# An antibody Fv against a Berkelbacteria isomerase, mutation by mutation

Our target was an isomerase from Candidatus Berkelbacteria, possibly a single domain of it: MTVFESHKKEPWFSLIGSRQKSIEGRLRKGKYAKIKPGDYILVYSPGEKDCLKVKVLAVRYYDSFKDMLEREKLTRILPGVKNIETGIETYNKIYSREDEKNFGVAAIEIELLG

Our starting antibody had these heavy and light variable domains: VH: QVQLQQSGPELVKPGVSVKISCKASGYTFTMYLMYWVKQRPGQGLEWIGWIQPDLGITKYNEKFKGKATLTADTSSSTASMQLSSLTSEDSAVYFCARGGLYGMDYWGQGTSVTVSS VL: DIVLTQSPASLAVSLGQRATISCRASESLDEDGVNYLNWYQQKPGQPPKLLIYRASKLESGIPARFSGSGSRTDFTLTINPVEADDVATYYCQQSLEQPWTFGSGTKLEIK

This is the structural model for those sequences.
């Protein structure tokens, strides 16, 4: 097991901190292709003034964010987002569809420590 | 207000071990990685490894496996590095630094280690 | 590990002129449009001092004559104008993928 570092913008940082968000959605690229159950992630706020420590409980891979959102619990990945279509749009603003096709996606289930 | 206070200079003989301490204050010690960096005169910065103080998980540059051992004492907010079987190649200034995605924003003052016969 | 190659190894610049230091990464440092390349200044007898983070963001308390640019694998630190206080060695460092790595350094001198 090892420790990874990551950043997260609001509102997602605070939603992890309140235990409402317990699943991360990312491209299966770089460190997100290497993270395994039992690893830890240090999650930084913008400016790195605050840091949350989370334990990885599970990692699940999908071909697309659509597939991920249909099989994962939307309220745990994107709390406050009303439906899967809005969720897909949220991810497509961050990640290109070309990258999504090339790499696939990872759902990373986390538990806030401390 | 963040401070990393390192132990003082060491003058040691070849073959012994030395332990360098780095006392942290002004932030939550257990929530951040502590990096260790070596610098020989006229040479660049070399990454030695890091420790997550709460979990005790470490990662080492392959060059320093067997040479450096990183530990942390959460009760005293102190990270430590032991250097074993010292040779002249280990003579250097050693830094602790707090790491994050925005680089190493706080550094200790450095600890000079001199290995002489 | 991601290798960072700096050029030049040393640089002499007249006061008031522009200094340009290059850093090239063996892999892209871009993640989600953010480039995780940092720049440090180190004066003799001192620890390194963070100047620039995320390729182009100026650290608090650093003069605006320091700037960073570039993306993916090619990055530049610019000092303009160069002042006497800038005599130092400059290092790039990547914070995208652990373990973090440093460039070999560029020594800046006044001509």
């Amino acid at each position: 097991m090892t420790v990874f570092e990551s950043h997260k913008k609001e509102p997602w940082f605070s939603l992890i901190g309140s235990r409402q968000k317990s699943i991360e959605g990312r491209l299966r690229k770089g460190k997100y292709a290497k993270i395994k159950p039992g690893d830890y992630i240090l999650v930084y706020s913008p400016g790195e003034k605050d840091c949350l420590k989370v334990k990885v409980l599970a990692v699940r891979y999908y071909d697309s964010f659509k597939d991920m959102l249909e099989r994962e619990k939307l309220t745990r990945i994107l709390p406050g987002v009303k439906n899967i279509e809005t969720g897909i749009e949220t991810y497509n603003k961050i990640y290109s569809r070309e990258d999504e096709k090339n790499f696939g996606v990872a759902a990373i289930e986390i538990e806030l420590l401390g | 207000q963040v401070q990393l206070q390192q132990s003082g200079p060491e003058l040691v003989k070849p073959g012994v071990s030395v332990k360098i301490s780095c006392k942290a204050s002004g932030y939550t010690f257990t929530m951040y990685l502590m990096y260790w960096v070596k610098q020989r005169p006229g040479q660049g910065l070399e990454w030695i490894g890091w420790i997550q103080p709460d979990l005790g998980i470490t990662k080492y540059n392959e060059k320093f496996k067997g040479k450096a051992t990183l530990t942390a004492d959460t009760s005293s907010s102190t990270a430590s590095m032991q250097l074993s079987s010292l040779t002249s190649e280990d003579s250097a200034v050693y830094f602790c630094a707090r790491g994050g995605l925005y680089g190493m924003d706080y550094w200790g003052q450095g600890t000079s280690v001199t290995v002489s016969s | 590990d991601i290798v960072l190659t700096q050029s030049p190894a040393s640089l002499a610049v007249s006061l008031g002129q522009r200094a340009t230091i290059s850093c090239r990464a063996s892999e892209s440092l871009d993640e989600d449009g953010v480039n995780y390349l940092n720049w440090y200044q180190q004066k003799p007898g001192q620890p390194p001092k963070l100047l620039i983070y995320r390729a182009s963001k100026l650290e608090s308390g650093i003069p605006a004559r320091f700037s960073g640019s570039g993306s993916r694998t090619d990055f530049t630190l610019t000092i303009n104008p160069v002042e006497a206080d800038d005599v130092a060695t400059y290092y790039c460092q990547q914070s995208l993928e652990q373990p973090w790595t440093f460039g070999s350094g560029t020594k800046l001198e006044i001509k």

Let's look at the site. I number residues sequentially along each chain and always mark the antibody's as heavy or light, so any other residue is the target's.

The heavy chain lay across strands bearing Val3, Glu5, Tyr40, Leu42, Tyr44 and Lys53, and its third binding loop, CDR-H3, reached the target loop around Glu48. The light chain formed salt bridges with Arg26 on a strand and with the helical residues Lys31 and Lys34.

All the structures I describe were predicted by computer, and every outcome came from evaluating the modelled interface, with nothing measured. A script chose the mutations, making each mutant from the running best.

## 1. Light position 31

We began with light glutamate 31 to phenylalanine, and in silico, affinity declined relative to the starting design. The glutamate, in CDR-L1, had formed a salt bridge with Lys31, which an uncharged ring cannot do. That loss may have mattered, but the mutant could not be placed reliably on the target, so its contacts were unknown. The starting design remained the running best.

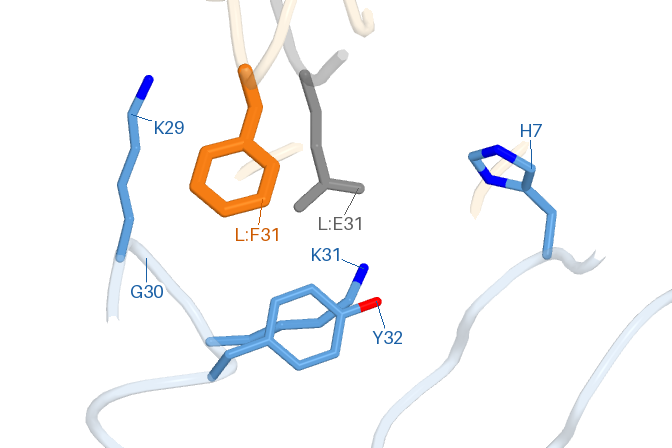
Light glutamate 31 to phenylalanine, laid onto the earlier design's pose, with the old side chain gray, the new one orange, and target residues including Lys29, Lys31 and Tyr32 blue. In every panel, a dashed line is a polar contact in that particular model; only those that persist from model to model count as bonds in the text.

## 2. Heavy positions 52 and 101, light position 32

With heavy glutamine 52 to glutamate, heavy leucine 101 to histidine and light aspartate 32 to glutamate, the interface was predicted to bind better.

Heavy Glu52, in CDR-H2, kept the contact with Val3 and added a salt bridge to Lys53. Heavy Leu101 had rested against Glu5, Ser6, His7 and Tyr44; the more polar histidine stayed by Glu5 and Ser6 and hydrogen-bonded to Glu5 and Lys31. Light Glu32, one carbon longer than before, kept the Arg26 salt bridge and gained a hydrogen bond to Tyr95.

Elsewhere, heavy Thr30 bonded to Lys53 and heavy Tyr32 to the Lys49 backbone, while heavy positions 101 and 102 lost their backbone bonds to Glu48. Better polar pairing plausibly helped, though no single mutation could take the credit. All three were carried forward.

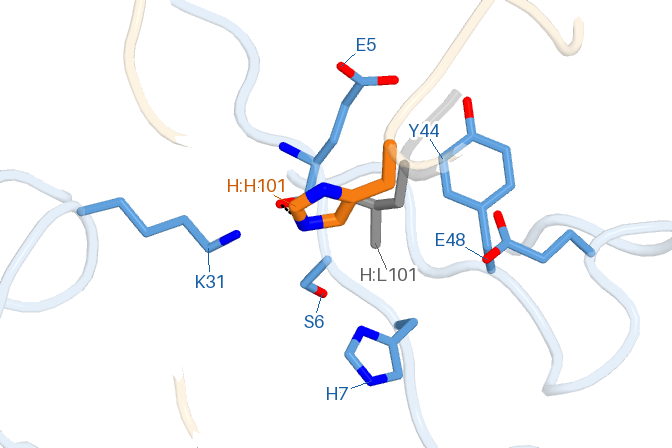
Heavy leucine 101 to histidine, with target Glu5, Ser6, His7, Lys31, Tyr44 and Glu48.

## 3. Light position 31

With light glutamate 31 to phenylalanine on this new background, the antibody's hold was expected to loosen. The ring lay against Lys29 and Tyr32, replacing the Lys31 salt bridge, and heavy His101 lost its backbone bond to Glu5 and its contact with Ser6. Apparently the ring did not repay those losses here, and we kept the running best.

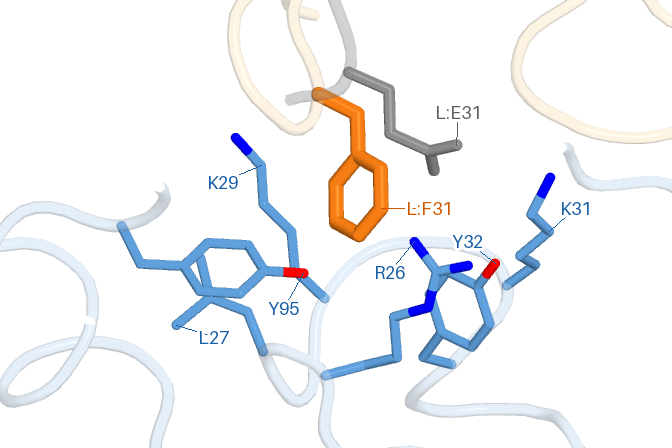
Light glutamate 31 to phenylalanine, with target residues including Arg26, Lys29, Lys31 and Tyr32.

## 4. Heavy position 28

Heavy threonine 28 to asparagine was flagged as probably making no difference to predicted affinity. Neither side chain at this CDR-H1 position made lasting contact with the target, so exchanging one small polar group for another presumably gave it little to notice. The mutation was not kept.

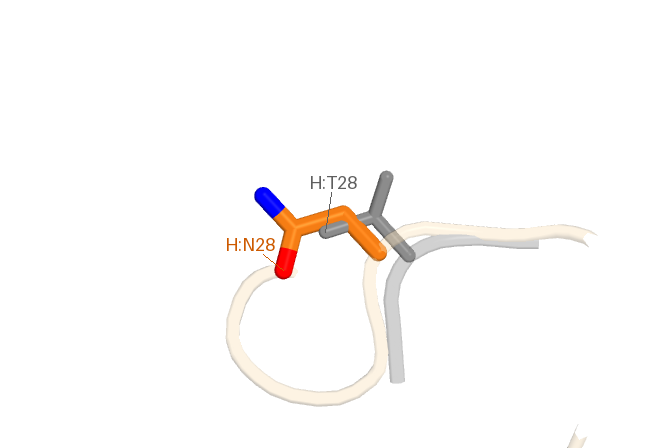
Heavy threonine 28 to asparagine, with no target residue near enough to draw.

## 5. Heavy positions 28 and 100, light position 31

The combined effect of heavy threonine 28 to asparagine, heavy glycine 100 to glutamine and light glutamate 31 to phenylalanine on modelled binding was detrimental. Heavy Asn28 again stayed clear of the target. Heavy Gly100 had only grazed Glu5 and Tyr44, whereas the glutamine leaned on Glu48. Light Phe31 exchanged the salt bridge for contact with Lys29, Gly30 and Tyr32, and light Tyr36 lost its hydrogen bond to His7.

Since the phenylalanine had already fared worse alone, we could not pin this on the glutamine. The running best stood.

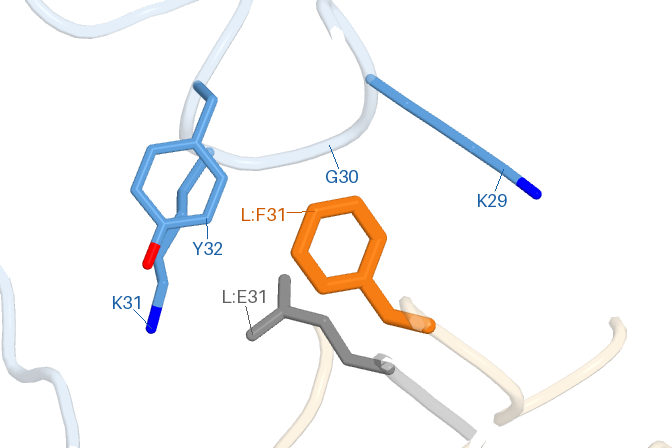
Light glutamate 31 to phenylalanine, with target Lys29, Gly30, Lys31 and Tyr32.

## 6. Heavy position 55

Heavy leucine 55 to tyrosine appeared highly detrimental to predicted binding. The leucine, in CDR-H2, had made a hydrophobic contact with Tyr40. A longer, rigid ring may not have fitted there, although the mutant gave no trustworthy arrangement in which to check. We kept the leucine.

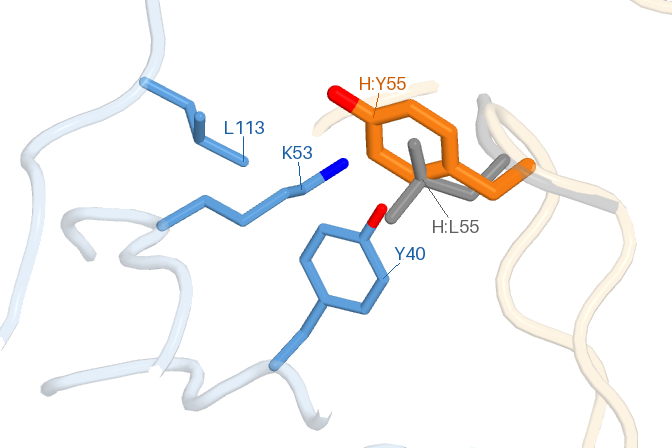
Heavy leucine 55 to tyrosine, with target Tyr40, Lys53 and Leu113.

## 7. Heavy position 103, light position 31

For heavy glycine 103 to alanine together with light glutamate 31 to phenylalanine, computed affinity improved over the running best.

Light Phe31 again gave up the salt bridge and settled against Lys29, Gly30 and Tyr32. Heavy position 103 had no persistent target contact before or after. Yet heavy Met31 gained a backbone bond to Tyr44 and contact with Asp50, and heavy Tyr32 moved its hydrogen bond from the backbone of Lys49 to that of Glu48. Heavy His101 lost the same contacts as in mutant 3.

Notice that only the alanine separated this mutant from mutant 3. Alanine restricts the backbone more than glycine does, so it may have steadied CDR-H3 and shifted how the heavy chain sat. It was never tried alone, which left open whether the phenylalanine contributed. Both were carried forward.

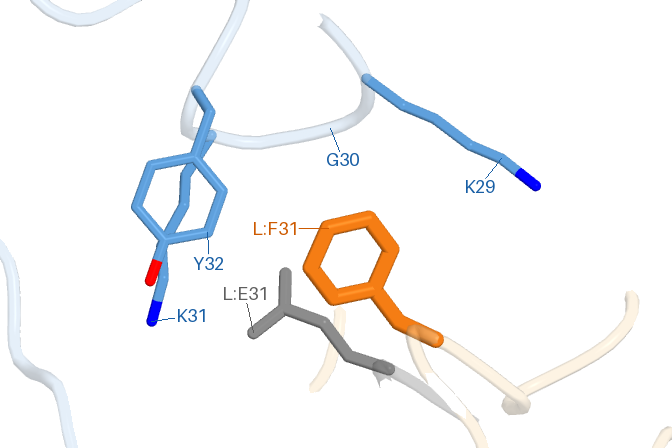
Light glutamate 31 to phenylalanine, with target Lys29, Gly30, Lys31 and Tyr32.

## 8. Heavy position 32

With heavy tyrosine 32 to phenylalanine, the interface bound better in the model. Removing the hydroxyl from this CDR-H1 residue cost the hydrogen bond to the Glu48 backbone, but the ring stayed against Tyr44 and now lay against Glu48 too. Heavy His101 gained contact with Gly47, and heavy Tyr102 a hydrogen bond to Lys31. I would infer that the ring's fit mattered more than its hydroxyl. This became the running best.

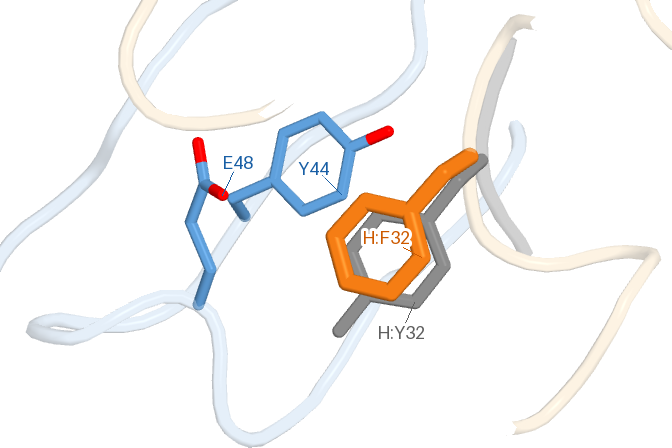
Heavy tyrosine 32 to phenylalanine, with target Tyr44 and Glu48.

## 9. Heavy position 102

Given heavy tyrosine 102 to aspartate, the antibody's hold was predicted to tighten. The tyrosine, in CDR-H3, had touched Glu5 and His7 and hydrogen-bonded to His7, Lys31 and the Glu5 backbone. The aspartate gave all that up and put a negative charge near the negative Glu5, while heavy His101 left Gly47.

Those contacts did not explain the gain. One clue was a new hydrogen bond from light Arg54 to His7, for which the smaller side chain may have made room. The aspartate was carried forward.

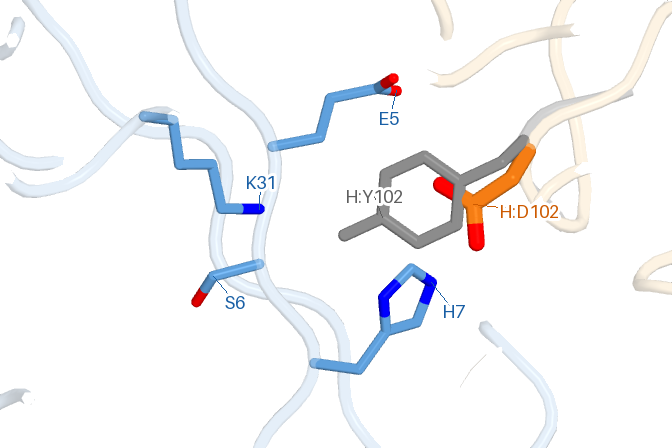
Heavy tyrosine 102 to aspartate, with target Glu5, Ser6, His7 and Lys31.

## 10. Heavy positions 32 and 57

Heavy phenylalanine 32 to isoleucine with heavy isoleucine 57 to histidine raised a flag for a large predicted affinity loss. The first removed the flat ring beside Tyr44 and Glu48. The second put a polar ring where isoleucine had covered the largely hydrophobic patch of Met1, Thr2, Val3 and Tyr40. Either could have hurt, and the modelled placement was too uncertain to say more. Neither was kept.

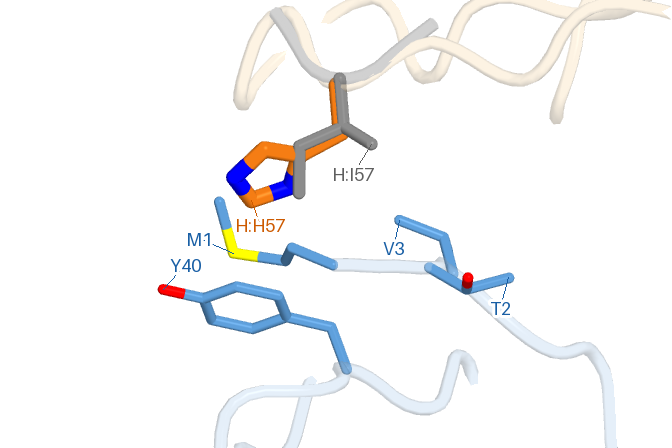
Heavy isoleucine 57 to histidine, with target Met1, Thr2, Val3 and Tyr40.

## 11. Heavy positions 33 and 100, light position 54

Together, heavy leucine 33 to phenylalanine, heavy glycine 100 to serine and light arginine 54 to proline had a strongly detrimental effect on computed binding. Heavy Phe33 kept the contact with Leu42 but traded Glu5 for Val3. Heavy Ser100 hydrogen-bonded to Glu48, which the glycine had only brushed. Light Pro54, in CDR-L2, could not keep the arginine's bond to His7, and heavy Ile57 slipped off Thr2.

The serine's new bond evidently did not rescue the combination, though we could not apportion the blame. The running best was unchanged.

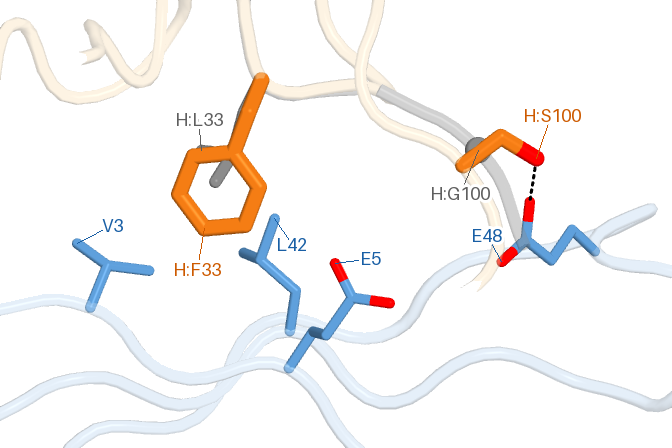
Heavy leucine 33 to phenylalanine and heavy glycine 100 to serine, with target Val3, Glu5, Leu42 and Glu48.

## 12. Heavy positions 35, 55 and 57

The combination of heavy tyrosine 35 to aspartate, heavy leucine 55 to tryptophan and heavy isoleucine 57 to valine appeared very damaging to predicted binding. Heavy Tyr35 had lightly touched Glu5, so an acid there risked repulsion. The tryptophan added bulk where leucine had met Tyr40, and the valine shortened the side chain covering Met1 through Val3. These remained only suspicions, because no dependable complex emerged. We dropped all three.

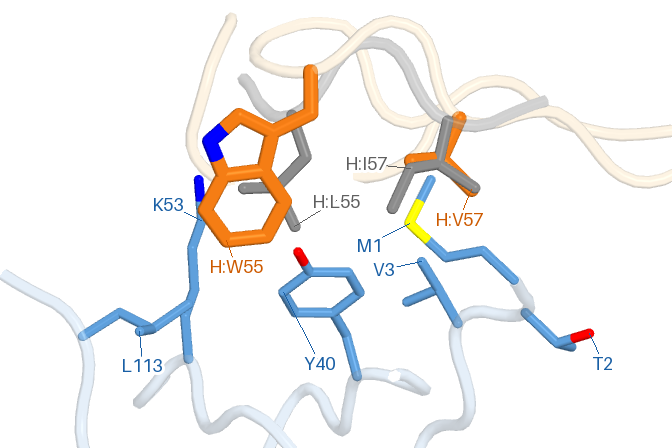
Heavy isoleucine 57 to valine and heavy leucine 55 to tryptophan, with target residues including Met1, Val3, Tyr40 and Leu113.

## 13. Light position 32

For light glutamate 32 to lysine, affinity in silico fell far below the running best. The glutamate had paired with Arg26 and hydrogen-bonded to Tyr95. The lysine still touched Tyr95 but lost both interactions and set a positive charge beside Arg26. Next door, light Phe31 lost contact with Gly30 and Lys31. Turning attraction into repulsion was the likely cause, and the glutamate stayed.

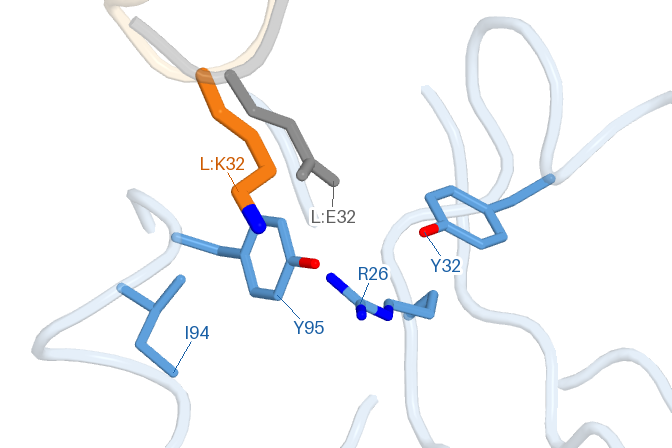
Light glutamate 32 to lysine, with target Arg26, Tyr32, Ile94 and Tyr95.

## 14. Heavy positions 50, 55 and 57

With heavy tryptophan 50 to isoleucine, heavy leucine 55 to tryptophan and heavy isoleucine 57 to tryptophan, the interface was modelled as binding much worse. Heavy Ile50 still reached Val3. Heavy Trp55, however, left Tyr40 for Leu113 and Gly114, and heavy Trp57 abandoned Met1 through Val3, lying against Tyr40, Lys53 and Leu113.

Heavy Asp102 and light Gln98 gained hydrogen bonds, but heavy Leu33 lost Glu5, heavy Glu52 lost Val3 and light Phe31 lost Lys31. The large rings may have displaced CDR-H2 from its patch, although neither was tested alone. The running best stood.

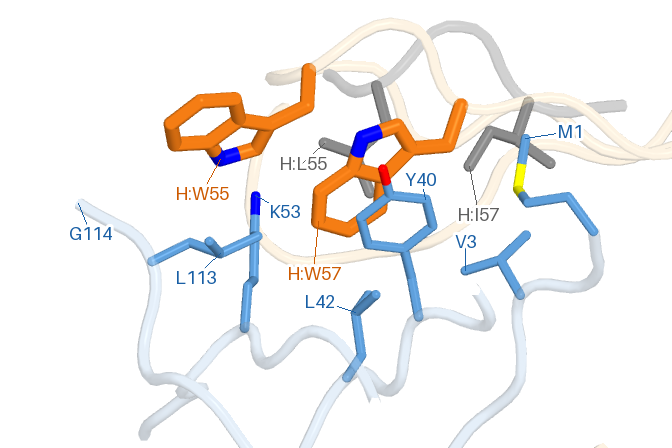
Heavy isoleucine 57 to tryptophan and heavy leucine 55 to tryptophan, with target residues including Val3, Tyr40, Lys53, Leu113 and Gly114.

## 15. Heavy positions 33 and 102

With heavy leucine 33 to isoleucine and heavy aspartate 102 to phenylalanine in place, the hold was expected to loosen sharply. Heavy Ile33 kept the leucine's partners, Glu5 and Leu42. Heavy Phe102 removed the like-charge pairing and lay against Glu5 and His7, but light Arg54 lost its bond to His7. That fitted the idea of a ring here crowding out the arginine, though the isoleucine's different branching could also have mattered. Neither mutation was kept.

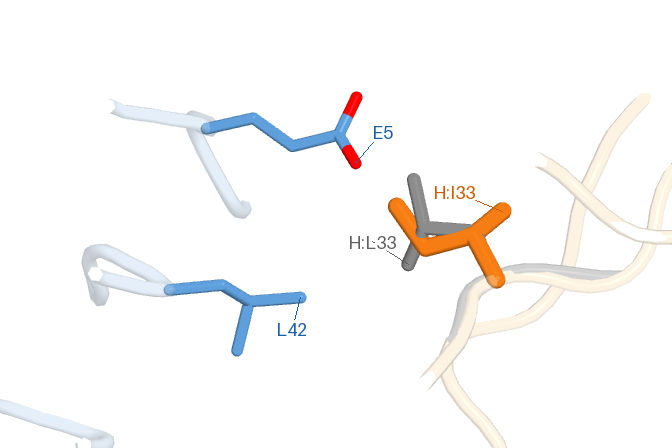
Heavy leucine 33 to isoleucine, with target Glu5 and Leu42.

## 16. Heavy position 100

Heavy glycine 100 to lysine was flagged for a large loss of predicted affinity. You might expect a lysine to pair with Glu48, which the glycine had just skimmed, but it lay against that residue without forming a salt bridge. Heavy Phe32 lost its own contact with Glu48, while heavy Met31 gained one with Lys49. Perhaps the long side chain intruded on the ring's space, or the loop needed glycine's flexibility. We kept the glycine.

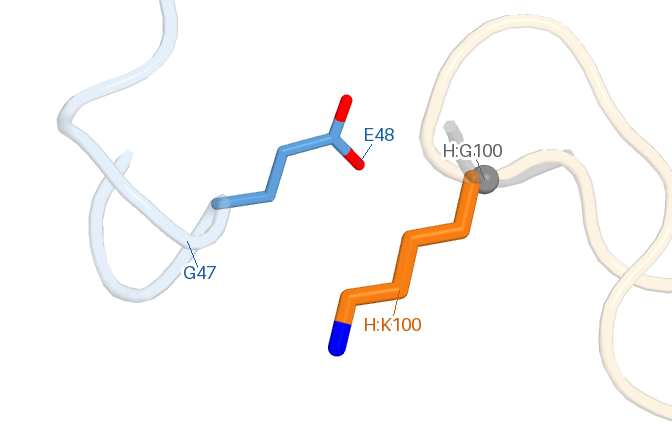
Heavy glycine 100 to lysine, with target Gly47 and Glu48.

## What this target wanted

The overall best was mutant 9, with a confidently modelled interface and predicted binding far better than the start's. It carried heavy Phe32, Glu52, His101, Asp102 and Ala103, together with light Phe31 and Glu32.

Here is its sequence: VH: QVQLQQSGPELVKPGVSVKISCKASGYTFTMFLMYWVKQRPGQGLEWIGWIEPDLGITKYNEKFKGKATLTADTSSSTASMQLSSLTSEDSAVYFCARGGHDAMDYWGQGTSVTVSS VL: DIVLTQSPASLAVSLGQRATISCRASESLDFEGVNYLNWYQQKPGQPPKLLIYRASKLESGIPARFSGSGSRTDFTLTINPVEADDVATYYCQQSLEQPWTFGSGTKLEIK

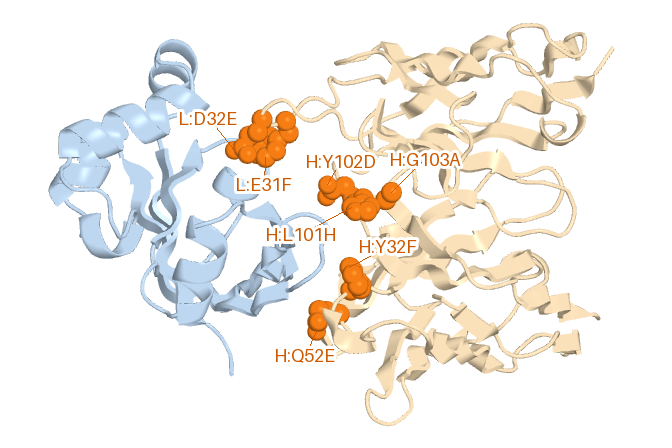
The whole final complex, with the target pale blue, the antibody pale orange and the side chains that differ from the start as orange spheres.

So, what should you take away? The predictions favored acids facing the target's basic strand residues: heavy Glu52 and Asp54 at Lys53, and light Glu32 at Arg26 and Tyr95, where reversing the charge was very costly.

Across the hydrophobic strand surface, they favored keeping medium aliphatic side chains: heavy Leu33 at Leu42, heavy Leu55 at Tyr40 and heavy Ile57 over Met1 through Val3, alongside heavy Trp50. Every mutant with a ring at heavy 33, 55 or 57 fared far worse, though only heavy Tyr55 was tested alone. Beside Tyr44 and Glu48, the preference at heavy 32 was phenylalanine over tyrosine.

In CDR-H3, the predictions favored glycine at heavy 100, alanine at heavy 103 and aspartate over a ring at heavy 102, with light Arg54 reaching His7. Heavy His101 ended up against Glu48, but its own contribution was never isolated. Light Phe31, against Lys29 through Tyr32, came out ahead only in the company of heavy Ala103. Finally, the predictions argued against adding bulk just to make a contact, since here a new contact often came at a neighbor's expense.